# Tuning a nanobody against a DUF523 protein

The starting design was a 112-residue nanobody (VHH), modelled against a DUF523 domain-containing protein from Campylobacterota.

Target sequence: MKKAMISECMLGVACRYDGKSKPLDEKILEKLKEKYELIPFCPESFSLPTPRPPARFIGDRIIDINGIDKTAEFLAGAREALRICKENNIKIFIGKEKSPSCGVKKTSAYVNGCECKCDAPGFTSKLLKEEGIELISEWDLSS

Starting nanobody: EVQLVESGGGLVQAGGSLRLSCVASGITIDTYYMAWYRQPPGNERDWVATIYGDRTVYADSVKGRFTVSRDNAKNTLYLQMNSLEPEDTATYYCWDNRHRIWGQGTLVTVSS

Modelled complex:
Amino acid sequence: MKKAMISECMLGVACRYDGKSKPLDEKILEKLKEKYELIPFCPESFSLPTPRPPARFIGDRIIDINGIDKTAEFLAGAREALRICKENNIKIFIGKEKSPSCGVKKTSAYVNGCECKCDAPGFTSKLLKEEGIELISEWDLSS
Amino acid sequence: EVQLVESGGGLVQAGGSLRLSCVASGITIDTYYMAWYRQPPGNERDWVATIYGDRTVYADSVKGRFTVSRDNAKNTLYLQMNSLEPEDTATYYCWDNRHRIWGQGTLVTVSS
Repeated sequence: MKKAMISECMLGVACRYDGKSKPLDEKILEKLKEKYELIPFCPESFSLPTPRPPARFIGDRIIDINGIDKTAEFLAGAREALRICKENNIKIFIGKEKSPSCGVKKTSAYVNGCECKCDAPGFTSKLLKEEGIELISEWDLSS
Repeated sequence: EVQLVESGGGLVQAGGSLRLSCVASGITIDTYYMAWYRQPPGNERDWVATIYGDRTVYADSVKGRFTVSRDNAKNTLYLQMNSLEPEDTATYYCWDNRHRIWGQGTLVTVSS
């Protein structure tokens, strides 16, 4: 059975910035488990507490709503995600959309305090894609 | 009562070493994410290191100088700090991600 890494919050782990989860629909999750061995990981809660101020891209940096640069923490989580994938022969990542870390098609960015959903992968997804890992969007998961 | 209690902080000269302890009570330390953070005076709380399973990962600023370990029999997380610099001056906090609890912190002061 193929291994796939998945954002932990989609498995019901309350690791999102606000301390909540975004579990996948039960039927979708069952179909995923039939197809993949799911390896959960949260690149943000790896190096940031829960809850935490929300963050978004400003340029190539990750800045939280209090103006504090969190790029190093996001990079640490992204690097560990990549290491897990390489050491476990994981070639697929299933990402939570709009996340500045795990977004696949869209990520969160702010310009002068205004929210923008950019057509770009999040910080972790981008690193994984550059290393040849296939990205699957939560939006493309259907029965 | 669920608690994390840090100890081992103090005053040390630059180049010195300290070992911090974080003793858990009311919960069992396990293989999920635990971490050390630090808050320099007048600044935000910064990530220092995360341990999970047999894996430890460090912030670049402390890599090679700090070591995290866990002793499950003593329900304790450790931070060994070597080659301390004045920039390491901070209150150090233990964090348990599973239970979302902080310790009270232990102050480390590194003098020139």

Residues are numbered sequentially along each chain, not by an antibody scheme. The nanobody met the target with all three CDR loops and part of its framework. Its Y33, T50, Y52 and V57 gathered around target F46, while its Y37, W95 and W102 lay against target P49. On one flank, binder Y52 and R55 reached the target helix carrying E80 and R83. Elsewhere, binder Y32 hydrogen-bonded to target E8, and binder R100 to the backbone of target A14 and G19.

Every structure and outcome here came from computer prediction, and none from a laboratory measurement.

## Y58E

The first mutant replaced Y58, a CDR2 tyrosine with no lasting target contact, with glutamate. It was predicted to bind more tightly than the starting design and became the baseline. E58 made no steady contact either, although binder R100 now rested against target T50. Any benefit was probably indirect.

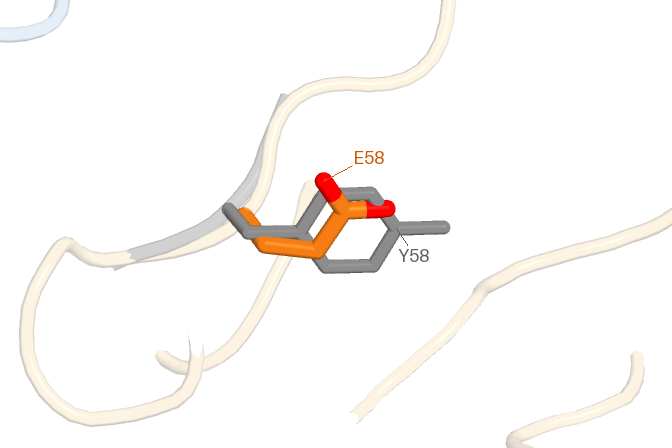
Y58E, with the old side chain gray and the new one orange; target residues, blue in close-ups, are too distant to appear here. In every panel, a dashed line is a polar contact in that particular model; the discussion ignores those that don't recur across predictions.

## Y32F, Y33Q, W95L and N97D

In the baseline, binder Y32 and Y33 both hydrogen-bonded to target E8. Y33 also bonded to the backbone of target C42 and lay against F41, S45 and F46. Binder W95 touched target P49, and binder N97 bonded to the backbone of target S45. With all four changed, the mutant was predicted to bind far more weakly and was dropped. No reliable binding arrangement emerged. Losing aromatic surface and hydroxyl groups together may explain this, but no single change could be blamed.

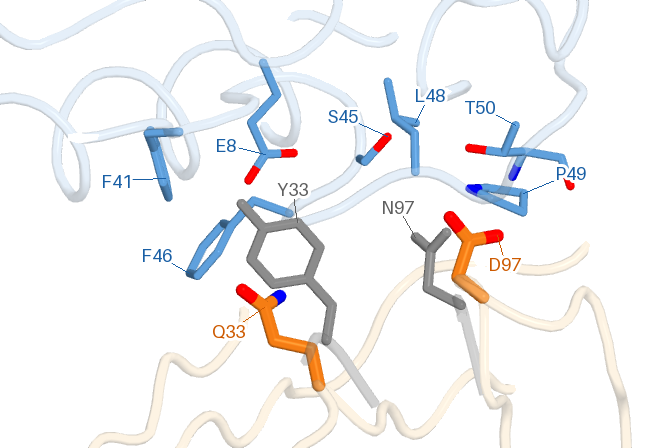
Y33Q and N97D superimposed on the baseline pose, near target E8, F41, S45, F46 and P49.

## R98L

Leucine replaced R98, a CDR3 arginine without a steady partner on the target. Binding was predicted to be far weaker, so arginine stayed. L98 found no partner either. Binder Y32 and Y33 lost their hydrogen bonds to target E8, and target F41 touched binder Y52 instead of Y33. The arginine may have helped position CDR1, or offered a favorable charge near the acidic E8.

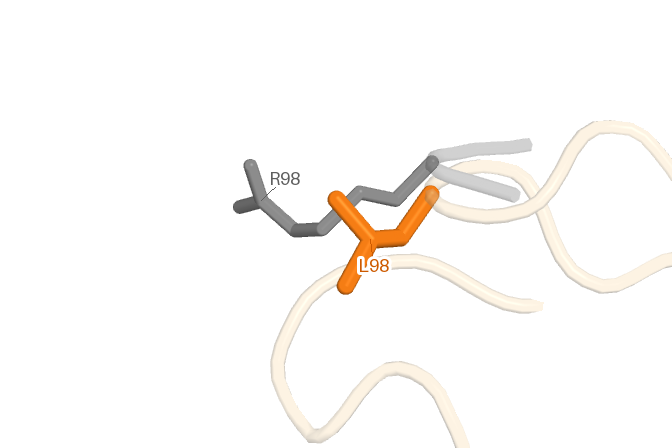
R98L, with no target residue near enough to be drawn.

## Y33I, Y52F, W95L and R100L

This mutant altered binder Y33 and W95, which lay on target F46 and P49 respectively. It also changed Y52, which touched target F46 and hydrogen-bonded to E80, and R100, which bonded to the target backbone at A14 and G19. It was predicted to bind far more weakly and was set aside. The complex could not be modelled with confidence. Every replacement removed a side chain's ability to hydrogen-bond, and greater hydrophobicity evidently did not compensate.

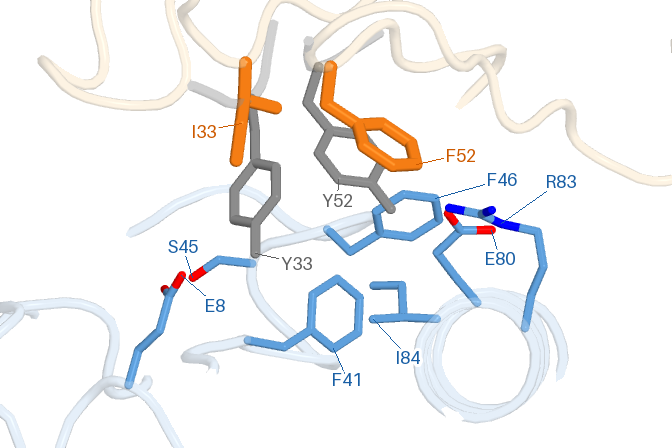
Y33I and Y52F overlaid on the baseline pose, with target E8, F41, F46, E80 and I84.

## Y33E and Y52W

The two binder tyrosines beside target F46 became glutamate and tryptophan. The prediction was for much weaker binding, and the baseline stood. The mutant had no dependable pose. Glutamate would put a negative charge near target E8 and two phenylalanines, while tryptophan might crowd the helix carrying E80. Either could have been responsible.

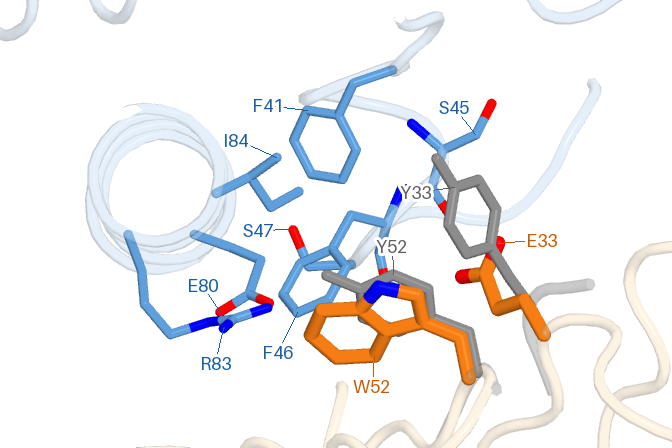
Y33E and Y52W placed on the baseline pose, among target F41, S45, F46, E80 and I84.

## Y33I, R55I, W95S and N97D

Binder R55 formed a salt bridge with target E80 while lying close to the like-charged R83. It was changed together with binder Y33, W95 and N97, which contacted the target stretch from S45 to P49. This mutant was predicted to bind far more weakly and was not kept. Its placement was uncertain, plausibly because two large aromatic side chains and a salt bridge disappeared at once.

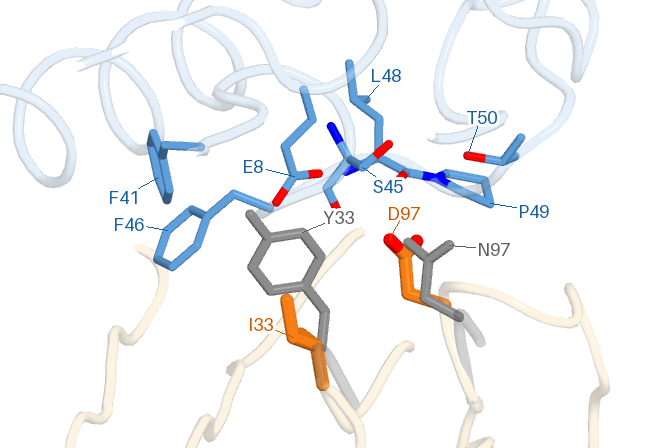
Y33I and N97D on the baseline pose, beside target E8, F41, S45, F46 and P49.

## Y32E, Y33K, V57T and N97R

Charged residues replaced binder Y32 and Y33, the partners of target E8, and N97, the partner of target S45. Threonine replaced binder V57, which rested on target F46. Predicted binding was far weaker, leaving the baseline unchanged. No trustworthy contacts could be read. Lysine might seem to suit the acidic E8, but a flexible charged chain is probably a poor substitute for a ring lying against phenylalanines. The other changes may have mattered as much.

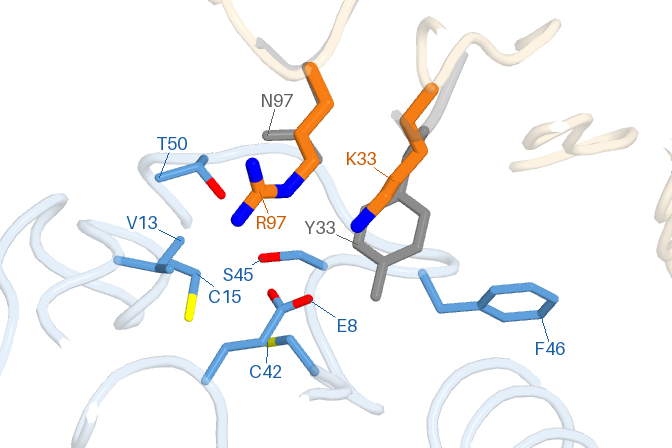
Y33K and N97R superimposed on the baseline pose, with target E8, V13, C42, F46 and T50.

## V57T and N97D

Here the changes were confined to binder V57, against target F46, and N97, bonded to the backbone of target S45. The pair was predicted to bind much more weakly and was discarded. No convincing pose was found, even with all the aromatic residues intact. Threonine puts a hydroxyl into a nonpolar contact, and aspartate cannot donate a hydrogen bond to a backbone carbonyl. These possible costs were not separated.

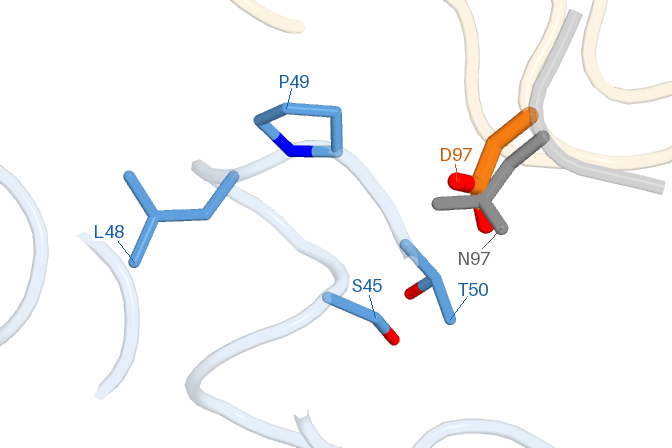
N97D beside target S45, L48, P49 and T50.

## I29L, M34I, R55H and R100K

Binder I29 and M34, in CDR1, had no regular target contacts. R55 sat against target E80 and R83, and R100 reached target A14, G19 and T50. Changing all four gave a mutant predicted to bind more tightly, which became the new baseline.

H55 hydrogen-bonded to both E80 and R83, K100 kept only the contact with target T50, and L29 and I34 stayed out of the interface. Binder Y52 exchanged its bond to E80 for packing against target F41 and I84, and binder W47 gained target E73. Binder N97 lost its bond to target S45, and binder D60 a salt bridge to target R79. Relief of the repulsion from R83 is an attractive explanation, since histidine is mostly neutral, but R55H was never tested alone.

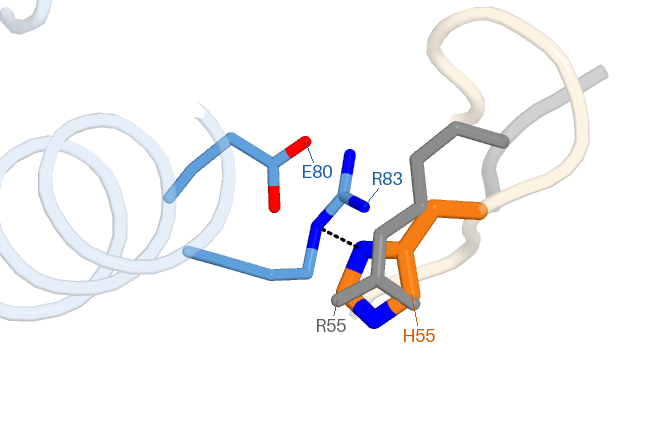
R55H next to target E80 and R83.

## V57N

Asparagine replaced binder V57, whose branched side chain leaned on target F46. This one change was predicted to weaken binding greatly, and valine was retained. The nanobody could no longer be placed reliably. The ring of F46 probably needed a nonpolar neighbor here, a reading consistent with both earlier mutants carrying V57T.

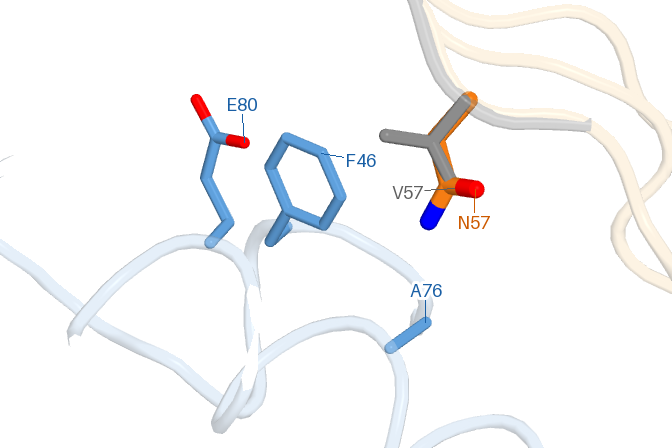
V57N overlaid on the baseline pose, near target F46, A76 and E80.

## Y32F, Y52F, V57A and N97D

Binder Y32 bonded to target E8, Y52 lay against target F41, F46 and I84, V57 touched F46, and N97 now only grazed target S45 and T50. With these four replaced, the nanobody was predicted to bind far more weakly, so the baseline held. No clear pose remained. Although each change looked modest, together they removed two hydroxyls, shortened a side chain beside F46 and added a charge, any of which could have contributed.

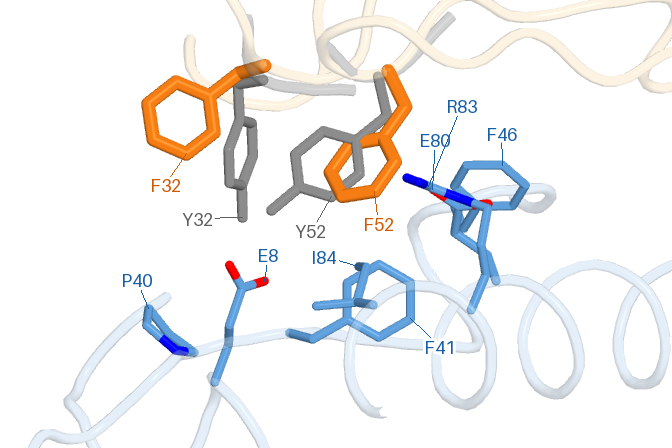
Y52F and Y32F on the baseline pose, with target E8, F41, F46, E80 and I84.

## T50N

The binder's T50, in CDR2, both touched target F46 and hydrogen-bonded to its backbone. With asparagine there, binding was predicted to be far weaker, and the change was rejected. The modelled complex was too uncertain to interpret. Asparagine can also form hydrogen bonds, so the position probably depended on threonine's shape and the exact reach of its hydroxyl.

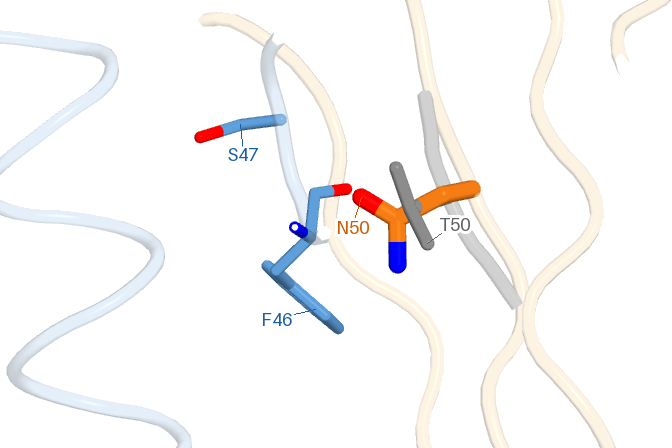
Binder T50N placed on the baseline pose, beside target F46 and S47.

## D30S and G53N

Neither D30 in CDR1 nor G53 in CDR2 touched the target consistently. The mutant carrying serine and asparagine at these sites was predicted to bind more tightly and took over as the baseline. The new residues made no steady contacts themselves. However, binder R98 formed a salt bridge with target E8 as binder Y32 let go of it, and binder K100 bonded to the backbone of target A14. One or both changes may have adjusted the loops so that CDR3 engaged better.

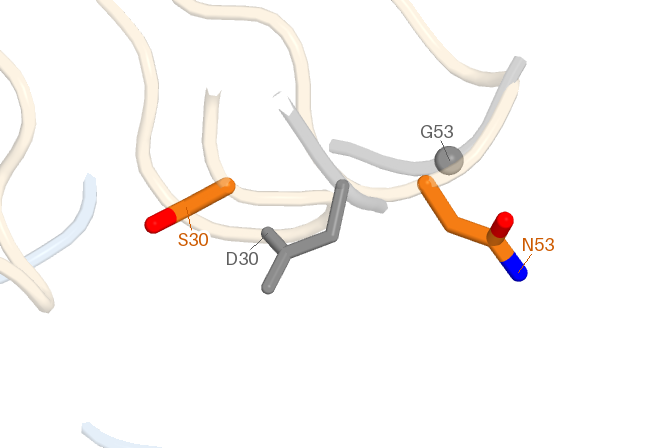
D30S and G53N, with no target residue close enough to show.

## T50V

Valine, nearly identical to threonine in shape, replaced binder T50 at its contact with target F46. The mutant was predicted to bind far more weakly and was abandoned. It yielded no credible pose. Because the change only swapped a hydroxyl for a methyl group, it pointed to the hydrogen bond with the F46 backbone. Taken with T50N, it suggested that neither shape nor polarity sufficed alone.

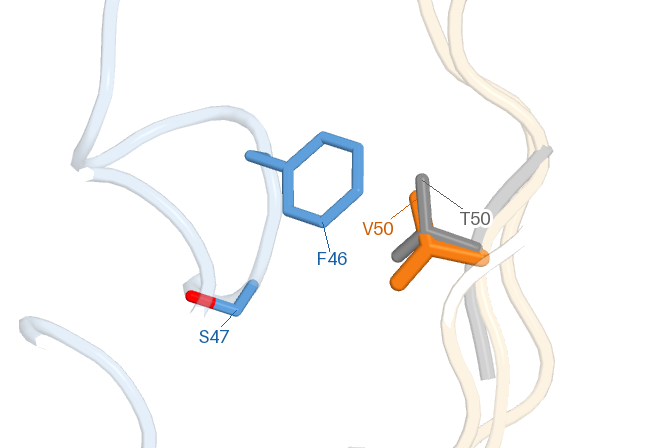
Binder T50V superimposed on the baseline pose, with target F46 and S47.

## Y33F and T50I

These changes removed the hydroxyls of binder Y33, bonded to target E8 and the C42 backbone, and binder T50, bonded to the target's F46 backbone. Much weaker binding was predicted, and neither was kept. The pose was unresolved. Given the earlier results at position 50, T50I could have accounted for the loss, leaving the cost of Y33F unknown.

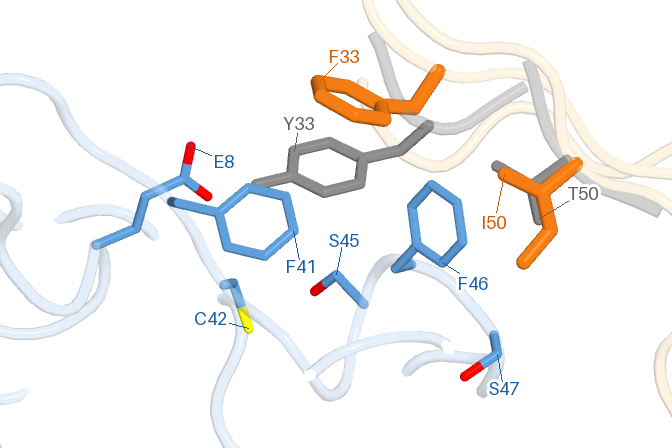
Y33F and T50I overlaid on the baseline pose, near target E8, F41, C42 and F46.

## T50Y and H55Q

Tyrosine replaced binder T50 against target F46, and glutamine replaced binder H55, which bridged target E80 and R83. The mutant was predicted to bind far more weakly, and the baseline remained. No reliable complex was obtained. A bulky ring probably could not reproduce threonine's close backbone bond, while the effect of H55Q could not be judged separately.

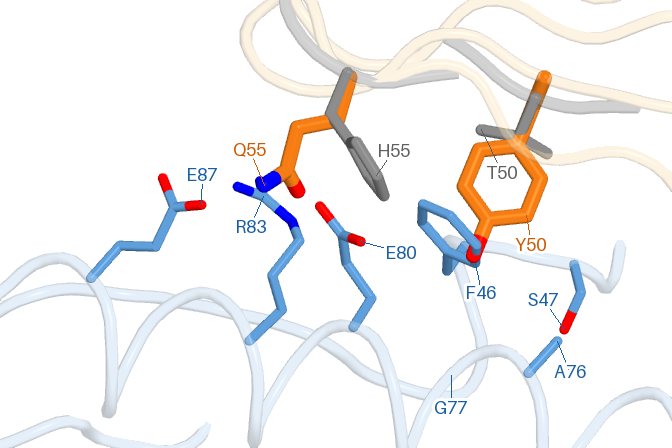
T50Y and H55Q on the baseline pose, with target F46, S47, E80 and R83.

## R98K

Binder R98, now paired with target E8, became lysine. Predicted binding was far weaker despite the conserved charge, so arginine was kept. K98 had no stable contact, and packing was lost between binder W47 and target E73 and between binder H55 and target E80. Binder D46 approached the like-charged E73, while binder D60 regained its salt bridge with target R79. Since leucine had also fared poorly, arginine's reach and broad guanidinium group seemed to matter.

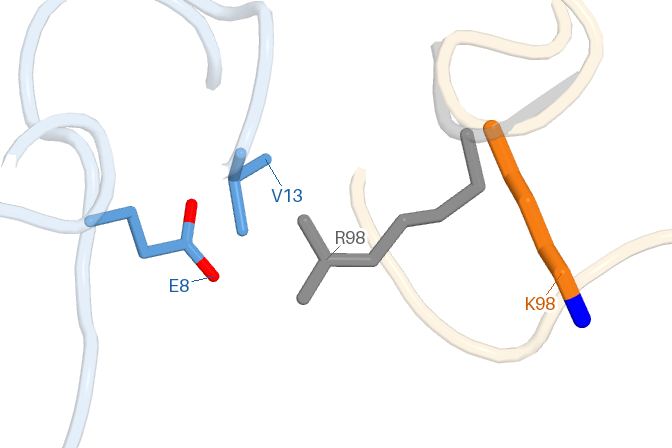
R98K near target E8 and V13.

## Y52L and R98K

Leucine replaced binder Y52, which lay against target F41, F46 and I84, and lysine again replaced R98, the partner of target E8. This mutant was predicted to bind much more weakly and was not adopted. The nanobody shifted, with L52 touching only F46 and K98 lacking a steady partner. Binder Y33 and H55 lost packing against target C42 and E80 respectively, and binder K100 lost its bond to target A14. R98K had been very costly alone, so the smaller leucine's share was unclear.

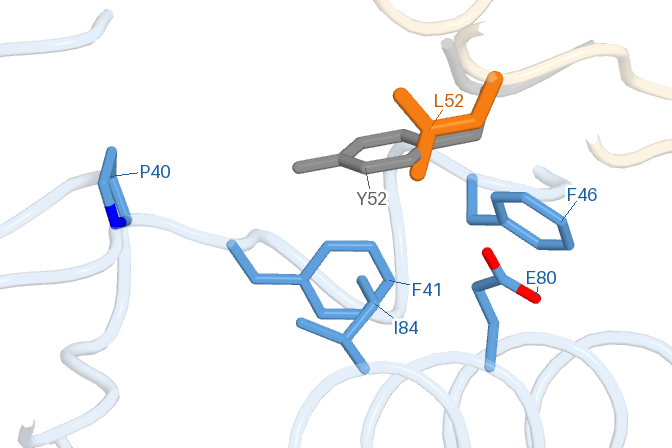
Y52L among target P40, F41, F46, E80 and I84.

## The final design and what the target favors

The best design carried I29L, D30S, M34I, G53N, R55H, Y58E and R100K. It was predicted to bind far more tightly than the starting nanobody, with a confidently modelled interface.

Final sequence: EVQLVESGGGLVQAGGSLRLSCVASGITLSTYYIAWYRQPPGNERDWVATIYNDHTVEADSVKGRFTVSRDNAKNTLYLQMNSLEPEDTATYYCWDNRHKIWGQGTLVTVSS

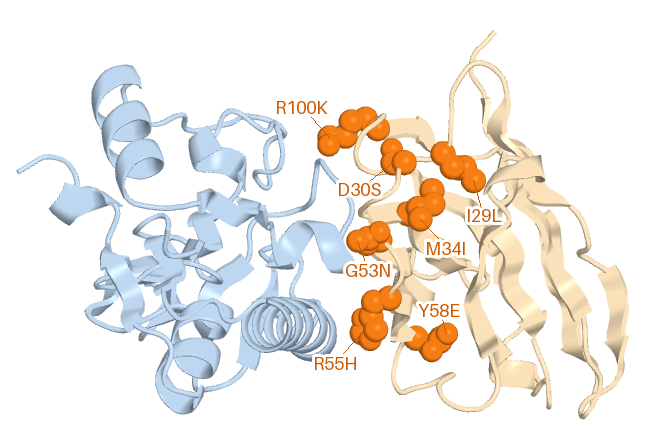
The final complex, with the target pale blue, the binder pale orange and side chains that differ from the start as orange spheres.

The predictions favored preserving the binder's cluster around target F46. The clearest evidence supported threonine at 50, for its compact shape and backbone hydrogen bond, and nonpolar valine at 57. Tyrosines at 33 and 52 supplied broad aromatic contact, though neither was changed alone. Binder Y37, W95 and W102 covered target P49, with their individual importance untested.

Around this core, the predictions favored binder arginine at 98, facing target E8. Histidine at 55, between target E80 and R83, and lysine at 100 were favored as part of a group. They disfavored other residues tried at 50 and 98, polar side chains at 57, and combined changes that stripped the central aromatics. Every predicted gain left the core residues intact and came from changes at the rim or outside the direct contacts.